Biochemist: The target is a CENP-V/GFA domain-containing protein from Pseudomonadota.

Its sequence: MKPSELEMQAGGCVCKKVRYSLIGSPLRVTICHCTWCQRRTGSAFGVELVFHEDQVLFHPDTLSVYRHISDESGRWLDQHFCNNCGSSIGLTLESVPSIQSISVGTLDKQNWSELTNLERRHVFVRSARQWSDIPGDVEQYEEHFRN

The starting minibinder: MIPSDGMTDEQLDRAIDFILRYFRKQVGPGITLDDVEAYIIHQLKELADDPDDPLYKMFAALLERLRERMQ

Co-folded model of the target and the binder:
Amino acid sequence: MKPSELEMQAGGCVCKKVRYSLIGSPLRVTICHCTWCQRRTGSAFGVELVFHEDQVLFHPDTLSVYRHISDESGRWLDQHFCNNCGSSIGLTLESVPSIQSISVGTLDKQNWSELTNLERRHVFVRSARQWSDIPGDVEQYEEHFRN
Amino acid sequence: MIPSDGMTDEQLDRAIDFILRYFRKQVGPGITLDDVEAYIIHQLKELADDPDDPLYKMFAALLERLRERMQ
């Protein structure tokens, strides 16, 4: 496939002040059930497309960072968000250097076909809400998978 | 990460160099800066309906910088 044929993938926050473009495919999709991901998203779990940091070209504008320090590990997790409209954009983590995640709901296009074929990892499954169904045919972890 | 006041030449070059390396890895070592130019032009065409989208200006800056490097 020629580079000129690669499908454009872009997204951003609700107010469109933060925008990004994605080069190529994500490494994986992570579904995180930990209570921090539940709180930071206001949802049953977080869903992050995991990229190498150079795959994501930001137009940051109002993009801001909130640093969380895990009480258990002492390691930081940075939530990237728009400080005008509050949208969560993605994460960077001390434990997985050179990675930039993108929160899946910020994509402009919802039918990105490559996502169907990607490895999906469910992490911190012991913290999942009791009413959330986790597929039995995917990898499940009690904690974050480091590789 | 792009600064709020626009991309420097170094940031534009880093993005161009990454695009080249990415496609060399995915497609093959024969990928050149001409192929990167074609990629950027394609992205601009997909963005053309909304040239006020800051992504359009970003890819336009990438194209201008790339053409300077190709002389």
């Amino acid at each position: 496939m020629k580079p000129s044929e690669l499908e454009m993938q872009a997204g951003g926050c609700v107010c469109k002040k933060v925008r990004y473009s994605l080069i190529g495919s994500p490494l994986r999709v992570t579904i995180c059930h930990c209570t921090w991901c539940q709180r930071r998203t206001g949802s049953a779990f977080g869903v992050e497309l995991v990229f190498h940091e150079d795959q994501v070209l930001f137009h940051p504008d109002t993009l801001s960072v909130y640093r969380h320090i895990s009480d258990e590990s002492g390691r930081w997790l940075d939530q990237h968000f728009c400080n005008n409209c509050g949208s969560s954009i993605g994460l960077t983590l001390e434990s997985v250097p050179s990675i930039q995640s993108i929160s899946v709901g910020t994509l402009d296009k919802q039918n990105w076909s490559e996502l169907t074929n990607l490895e999906r990892r469910h992490v911190f499954v012991r913290s999942a809400r009791q009413w959330s169904d986790i597929p039995g045919d995917v990898e499940q972890y009690e904690e974050h998978f480091r590789n | 990460m792009i600064p709020s006041d626009g991309m420097t030449d170094e940031q534009l070059d880093r993005a161009i160099d990454f695009i080249l390396r990415y496609f060399r890895k995915q497609v093959g070592p024969g990928i050149t800066l001409d192929d990167v130019e074609a990629y950027i032009i394609h992205q601009l065409k997909e963005l053309a309906d909304d040239p006020d989208d800051p992504l359009y200006k970003m890819f336009a800056a990438l194209l201008e910088r790339l053409r300077e490097r190709m002389q």

Structural biologist: All structures here are predicted, and every outcome is computed from them rather than measured.

Biochemist: What does D53R do, in a loop of the binder?

Structural biologist: The modelled interface deteriorates sharply. D53 forms a salt bridge with target R19, whereas the arginine variant cannot be placed reliably on the target. The likely cause is that an attractive pair becomes two repelling positive charges. D53 stays.

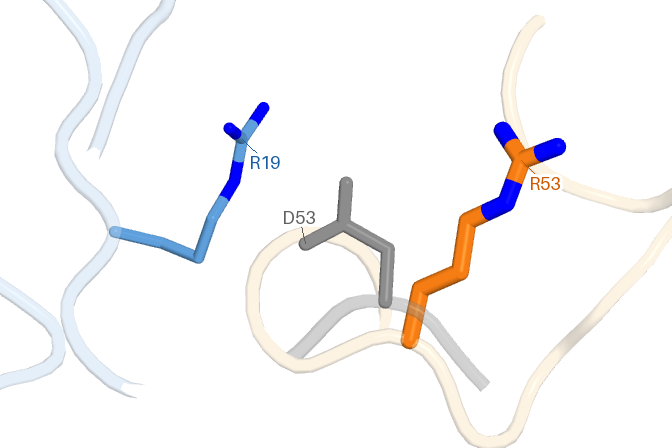
D53R beside target R19, with the old side chain gray, the new one orange and the target residue blue. Here and below, any dashes link polar atoms that lie close in one sampled model; only those that persist from model to model count as bonds in the text.

Biochemist: And F59L, in helix 3?

Structural biologist: It underperforms badly in silico and is dropped. F59 rests against target M8 and S21, while leucine reaches only M8. Binder E46 and L47 also lose M8, although Y39 gains it. The aromatic ring seems to fill a space that leucine cannot.

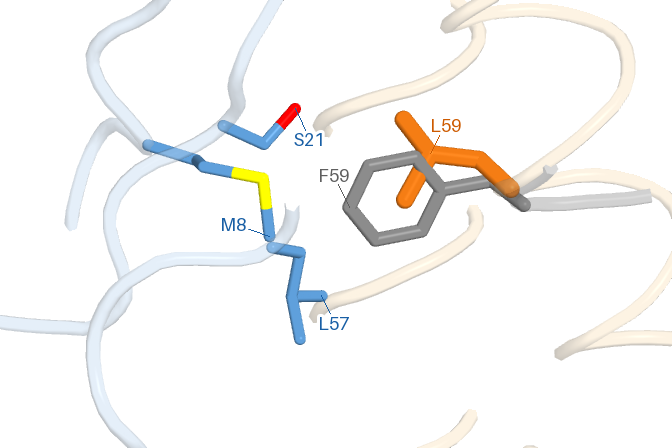
F59L with target M8, S21 and L57.

Biochemist: What about S4L, in the binder's N-terminal loop?

Structural biologist: The predicted effect is positive. Serine only grazes target P60, but leucine lies against target L57, and its backbone hydrogen-bonds to that of target F58. Hydrophobic packing may settle the loop where the backbones can pair. This variant becomes the working design.

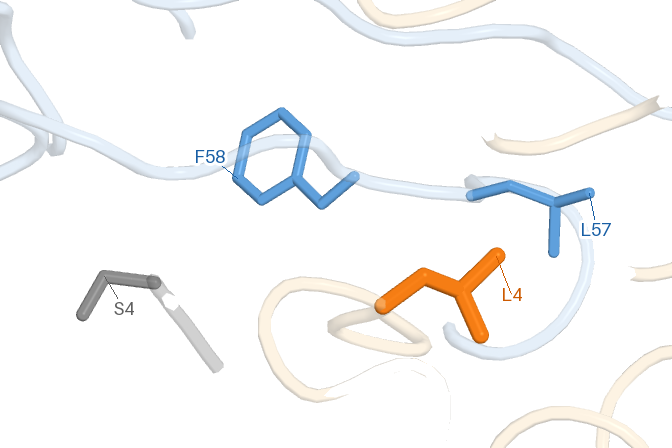
S4L with target L57 and F58, the old binder overlaid on the new pose.

Biochemist: How does V27F in helix 1 compare with that?

Structural biologist: It performs about equally in silico, so V27 stays. Valine just brushes target M1, while phenylalanine spreads over target M1, K2, P3 and L6. Binder Y22 gains target Q55, but E46 loses its contacts with target E7 and M8. These gains and losses may cancel.

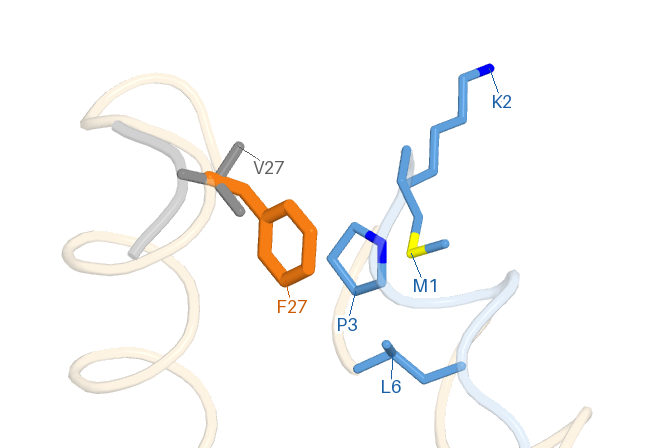
V27F with target M1, K2, P3 and L6.

Biochemist: And K25R, in the same helix?

Structural biologist: The predicted effect is neutral. Neither side chain holds a lasting contact with the target, and the positive charge is conserved, so there is little reason to expect a difference. The working design keeps lysine.

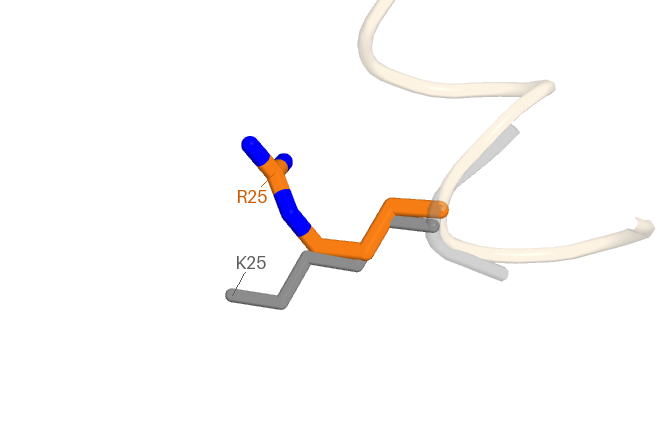
K25R, with no target residue near enough to be drawn.

Biochemist: What happens with R14V, also in helix 1?

Structural biologist: That edit is computed to be unfavorable, and R14 remains. Arginine makes a salt bridge with target D54, which the short, uncharged valine cannot replace. Binder E46 also loses its packing with target E7 and its hydrogen bond to the M8 backbone, so the cost may extend beyond the charge pair.

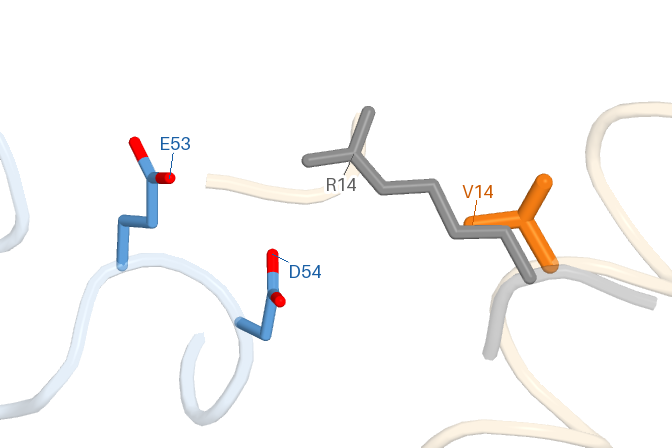
R14V with target E53 and D54.

Biochemist: How does M58W fare in helix 3?

Structural biologist: Its predicted effect is strongly negative. Methionine touches both target L57 and H59, while tryptophan retains only L57. A flexible chain probably fits against the pair more easily than a broad, rigid ring does. M58 is retained.

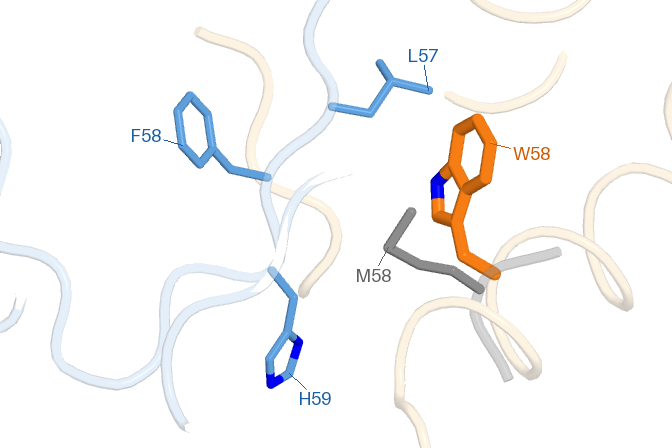
M58W with target L57, F58 and H59.

Biochemist: And next door, F59A?

Structural biologist: The modelled interface deteriorates greatly, so F59 stays. Its packing against target M8 and S21 dwindles to a faint touch on M8, and the pose shifts. Binder M7, R14 and I19 gain contacts, while binder M1 and I2 lose some. Together with F59L, this suggests that the site needs a large hydrophobic side chain, perhaps specifically an aromatic one.

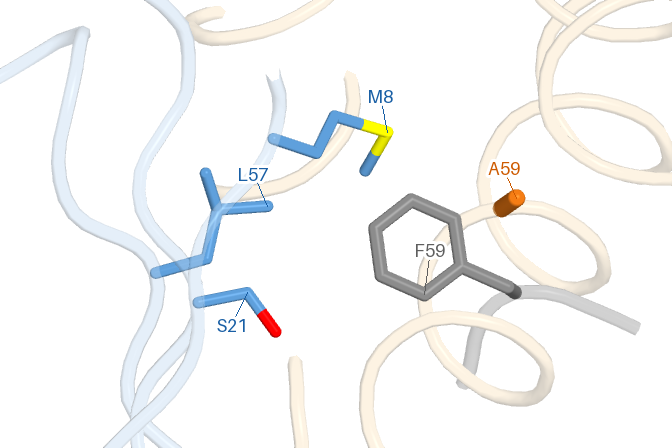
F59A with target M8, S21 and L57.

Biochemist: What does F18S do in helix 1?

Structural biologist: It outperforms the working design in silico and is carried forward alongside S4L. Phenylalanine lies against target I23, D54 and Q55; serine keeps only D54, but hydrogen-bonds to it. The pose shifts, bringing binder I19 onto target L57 and binder R21 into a salt bridge with D54, while binder M1 and I2 lose their packing. A smaller side chain may let the helix settle differently, with polar partners for the target's carboxylate.

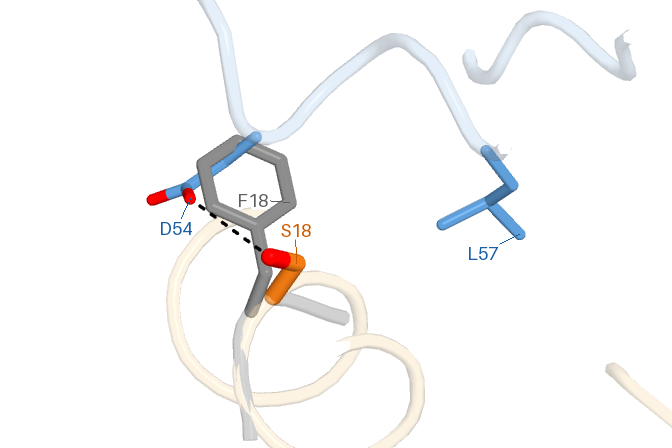
F18S with target D54 and L57, the old binder overlaid on the new pose.

Biochemist: From there, what about M7G in the N-terminal loop?

Structural biologist: This variant underperforms in silico and is set aside. Methionine lightly touches target F58 and P60, while glycine has no stable contact. Binder M1 and I2 regain contacts, but R21 loses packing against target D54, and H42 loses a hydrogen bond to the backbone of target S4. Glycine might loosen the loop, though the local contacts explain little.

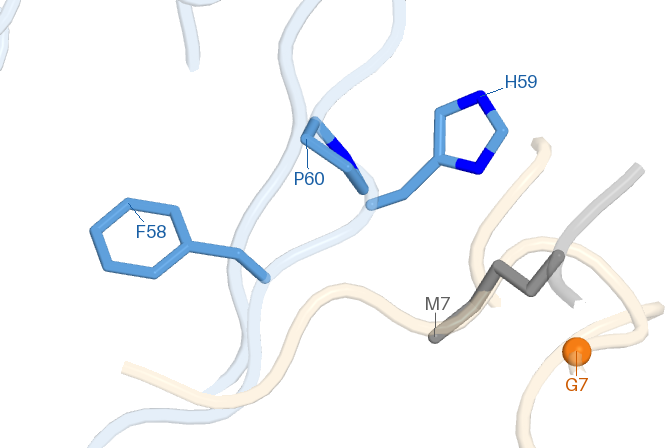
M7G with target F58, H59 and P60.

Biochemist: And L47A, in helix 2?

Structural biologist: The modelled interface holds about level. Alanine still contacts target M8, as leucine does. Binder L55 also reaches M8, and Q43 adds a hydrogen bond to the backbone of target L6, so neighbors may compensate for the lost bulk. The edit is not adopted.

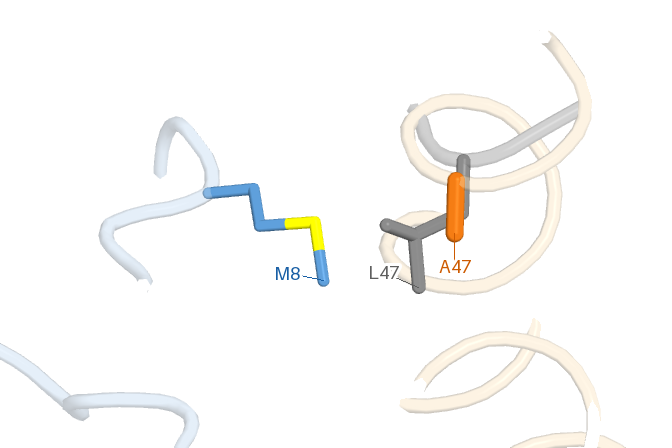
L47A with target M8.

Biochemist: What comes of R21E, in helix 1?

Structural biologist: It is computed to be highly unfavorable. Arginine packs against target D54 and forms a salt bridge with it, whereas glutamate makes only glancing contact, presumably because the two negative charges repel. Binder K25 picks up a salt bridge to D54, but that apparently cannot compensate. R21 stays.

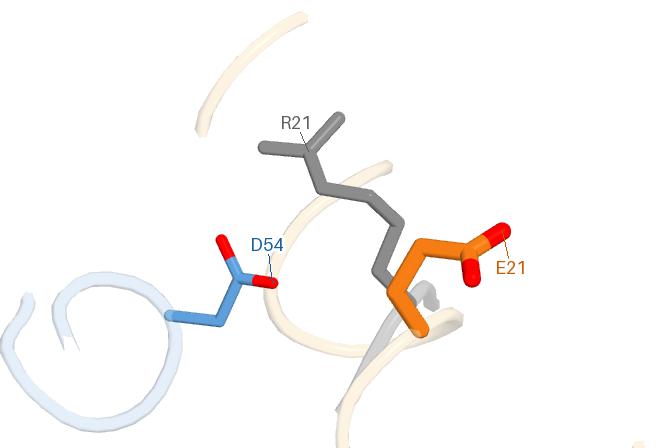
R21E with target D54.

Biochemist: How about Q43R, in helix 2?

Structural biologist: There is no appreciable change in silico, and Q43 remains. Arginine preserves glutamine's contact with target M8 and adds a hydrogen bond to the backbone of target L6. However, binder H42 loses its own bond to that backbone, Y39 loses L6, and E46 loses M8. It looks like an even exchange.

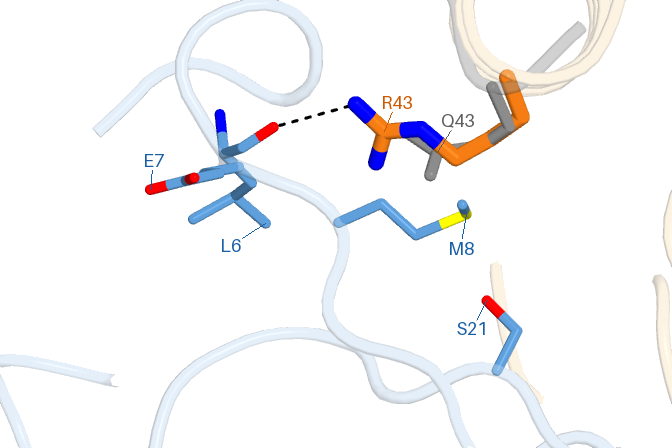
Q43R with target L6, E7, M8 and S21.

Biochemist: And I2V, near the binder's N terminus?

Structural biologist: It is computed to be neutral. In the current pose, neither isoleucine nor valine at this loop position engages the target consistently, so removing one carbon probably matters little. I2 is kept.

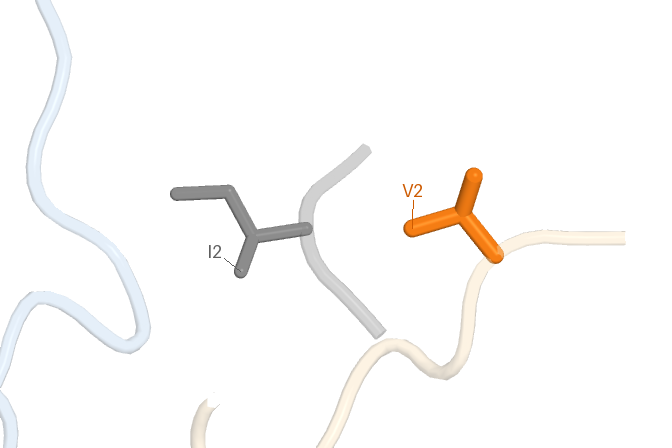
I2V, the old binder overlaid on the new pose, with no target residue near enough to be drawn.

Biochemist: What does A15H do in helix 1?

Structural biologist: The modelled interface improves, and the edit joins the working design. Alanine scarcely reaches target L57. Histidine packs against it and hydrogen-bonds to the backbone of target F58. Its ring offers both a flat surface and polar nitrogens, which plausibly suits a strand presenting a hydrophobic side chain beside an available backbone group.

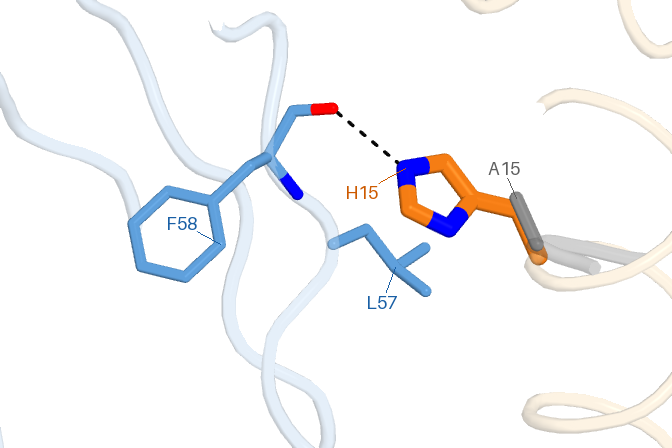
A15H with target L57 and F58.

Biochemist: And S18G, one turn along that helix?

Structural biologist: The variant roughly ties with the working design in silico, so S18 stays. Glycine gives up the hydrogen bond to target D54 and hardly touches that residue, while binder M58 gains contact with target L57. This suggests that the predicted benefit of F18S owes more to removing the bulky ring than to serine's hydrogen bond.

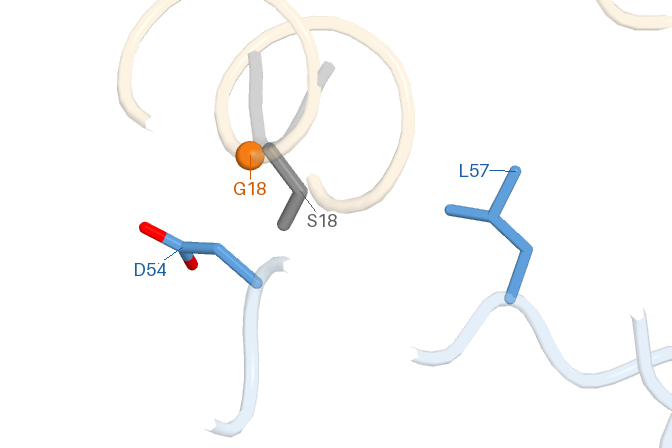
S18G with target D54 and L57.

Biochemist: What about Y22F, also in helix 1?

Structural biologist: The predicted effect is negligible. Both rings lie against target I23 and Q55, so the ring seems to supply the contact, with the hydroxyl adding little in this pose. Y22 is retained.

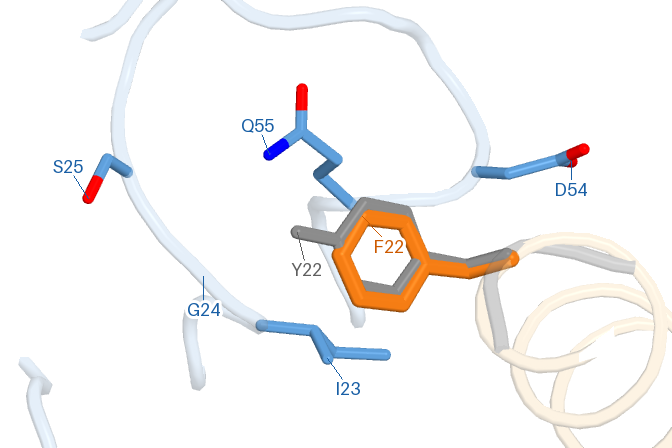
Y22F with target I23, G24, S25, D54 and Q55.

Biochemist: Which design comes out best overall?

Structural biologist: The one carrying S4L, A15H and F18S, which far outperforms the starting design in silico and has a confidently predicted interface.

Its sequence: MIPLDGMTDEQLDRHIDSILRYFRKQVGPGITLDDVEAYIIHQLKELADDPDDPLYKMFAALLERLRERMQ

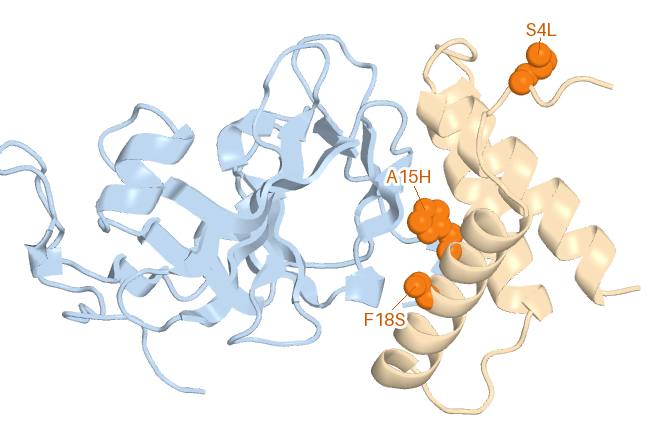
The whole final complex, with the target pale blue, the binder pale orange and the side chains changed by S4L, A15H and F18S as orange spheres.

Biochemist: So what does this target want from a binder?

Structural biologist: The predictions favor hydrophobic packing supported by two charge pairs. Binder F59 lies against target S21 and L57 in the final pose, and both smaller replacements are strongly disfavored. Beside it, flexible M58 is preferred to tryptophan against target H59. The charge pairs call for an acidic residue at binder position 53, facing target R19, and a basic one at 21, facing target D54. Arginine is also preferred to valine at 14, although that comparison comes from the pose before F18S.

Along helix 1, the predictions favor a small residue at 18, histidine at 15 to combine packing with a hydrogen bond to the target backbone, and either tyrosine or phenylalanine at 22. In the N-terminal loop, methionine is preferred to glycine at 7, and leucine to serine at 4, though L4 is no longer among the main contacts in the final pose.

Binder I19, F23 and Y39 cover the patch formed by target P3, L6 and I23, H42 hydrogen-bonds to the nearby target backbone, and P54 and L55 rest against target R19. No variant changes these positions, so their preferences remain open.

The things to avoid, by these predictions, are reversing either charge pair's binder partner, shrinking F59, and placing a bulky ring at 18 or 58. Extra contacts near the target's N terminus, as with V27F and Q43R, come with losses elsewhere and bring no computed gain.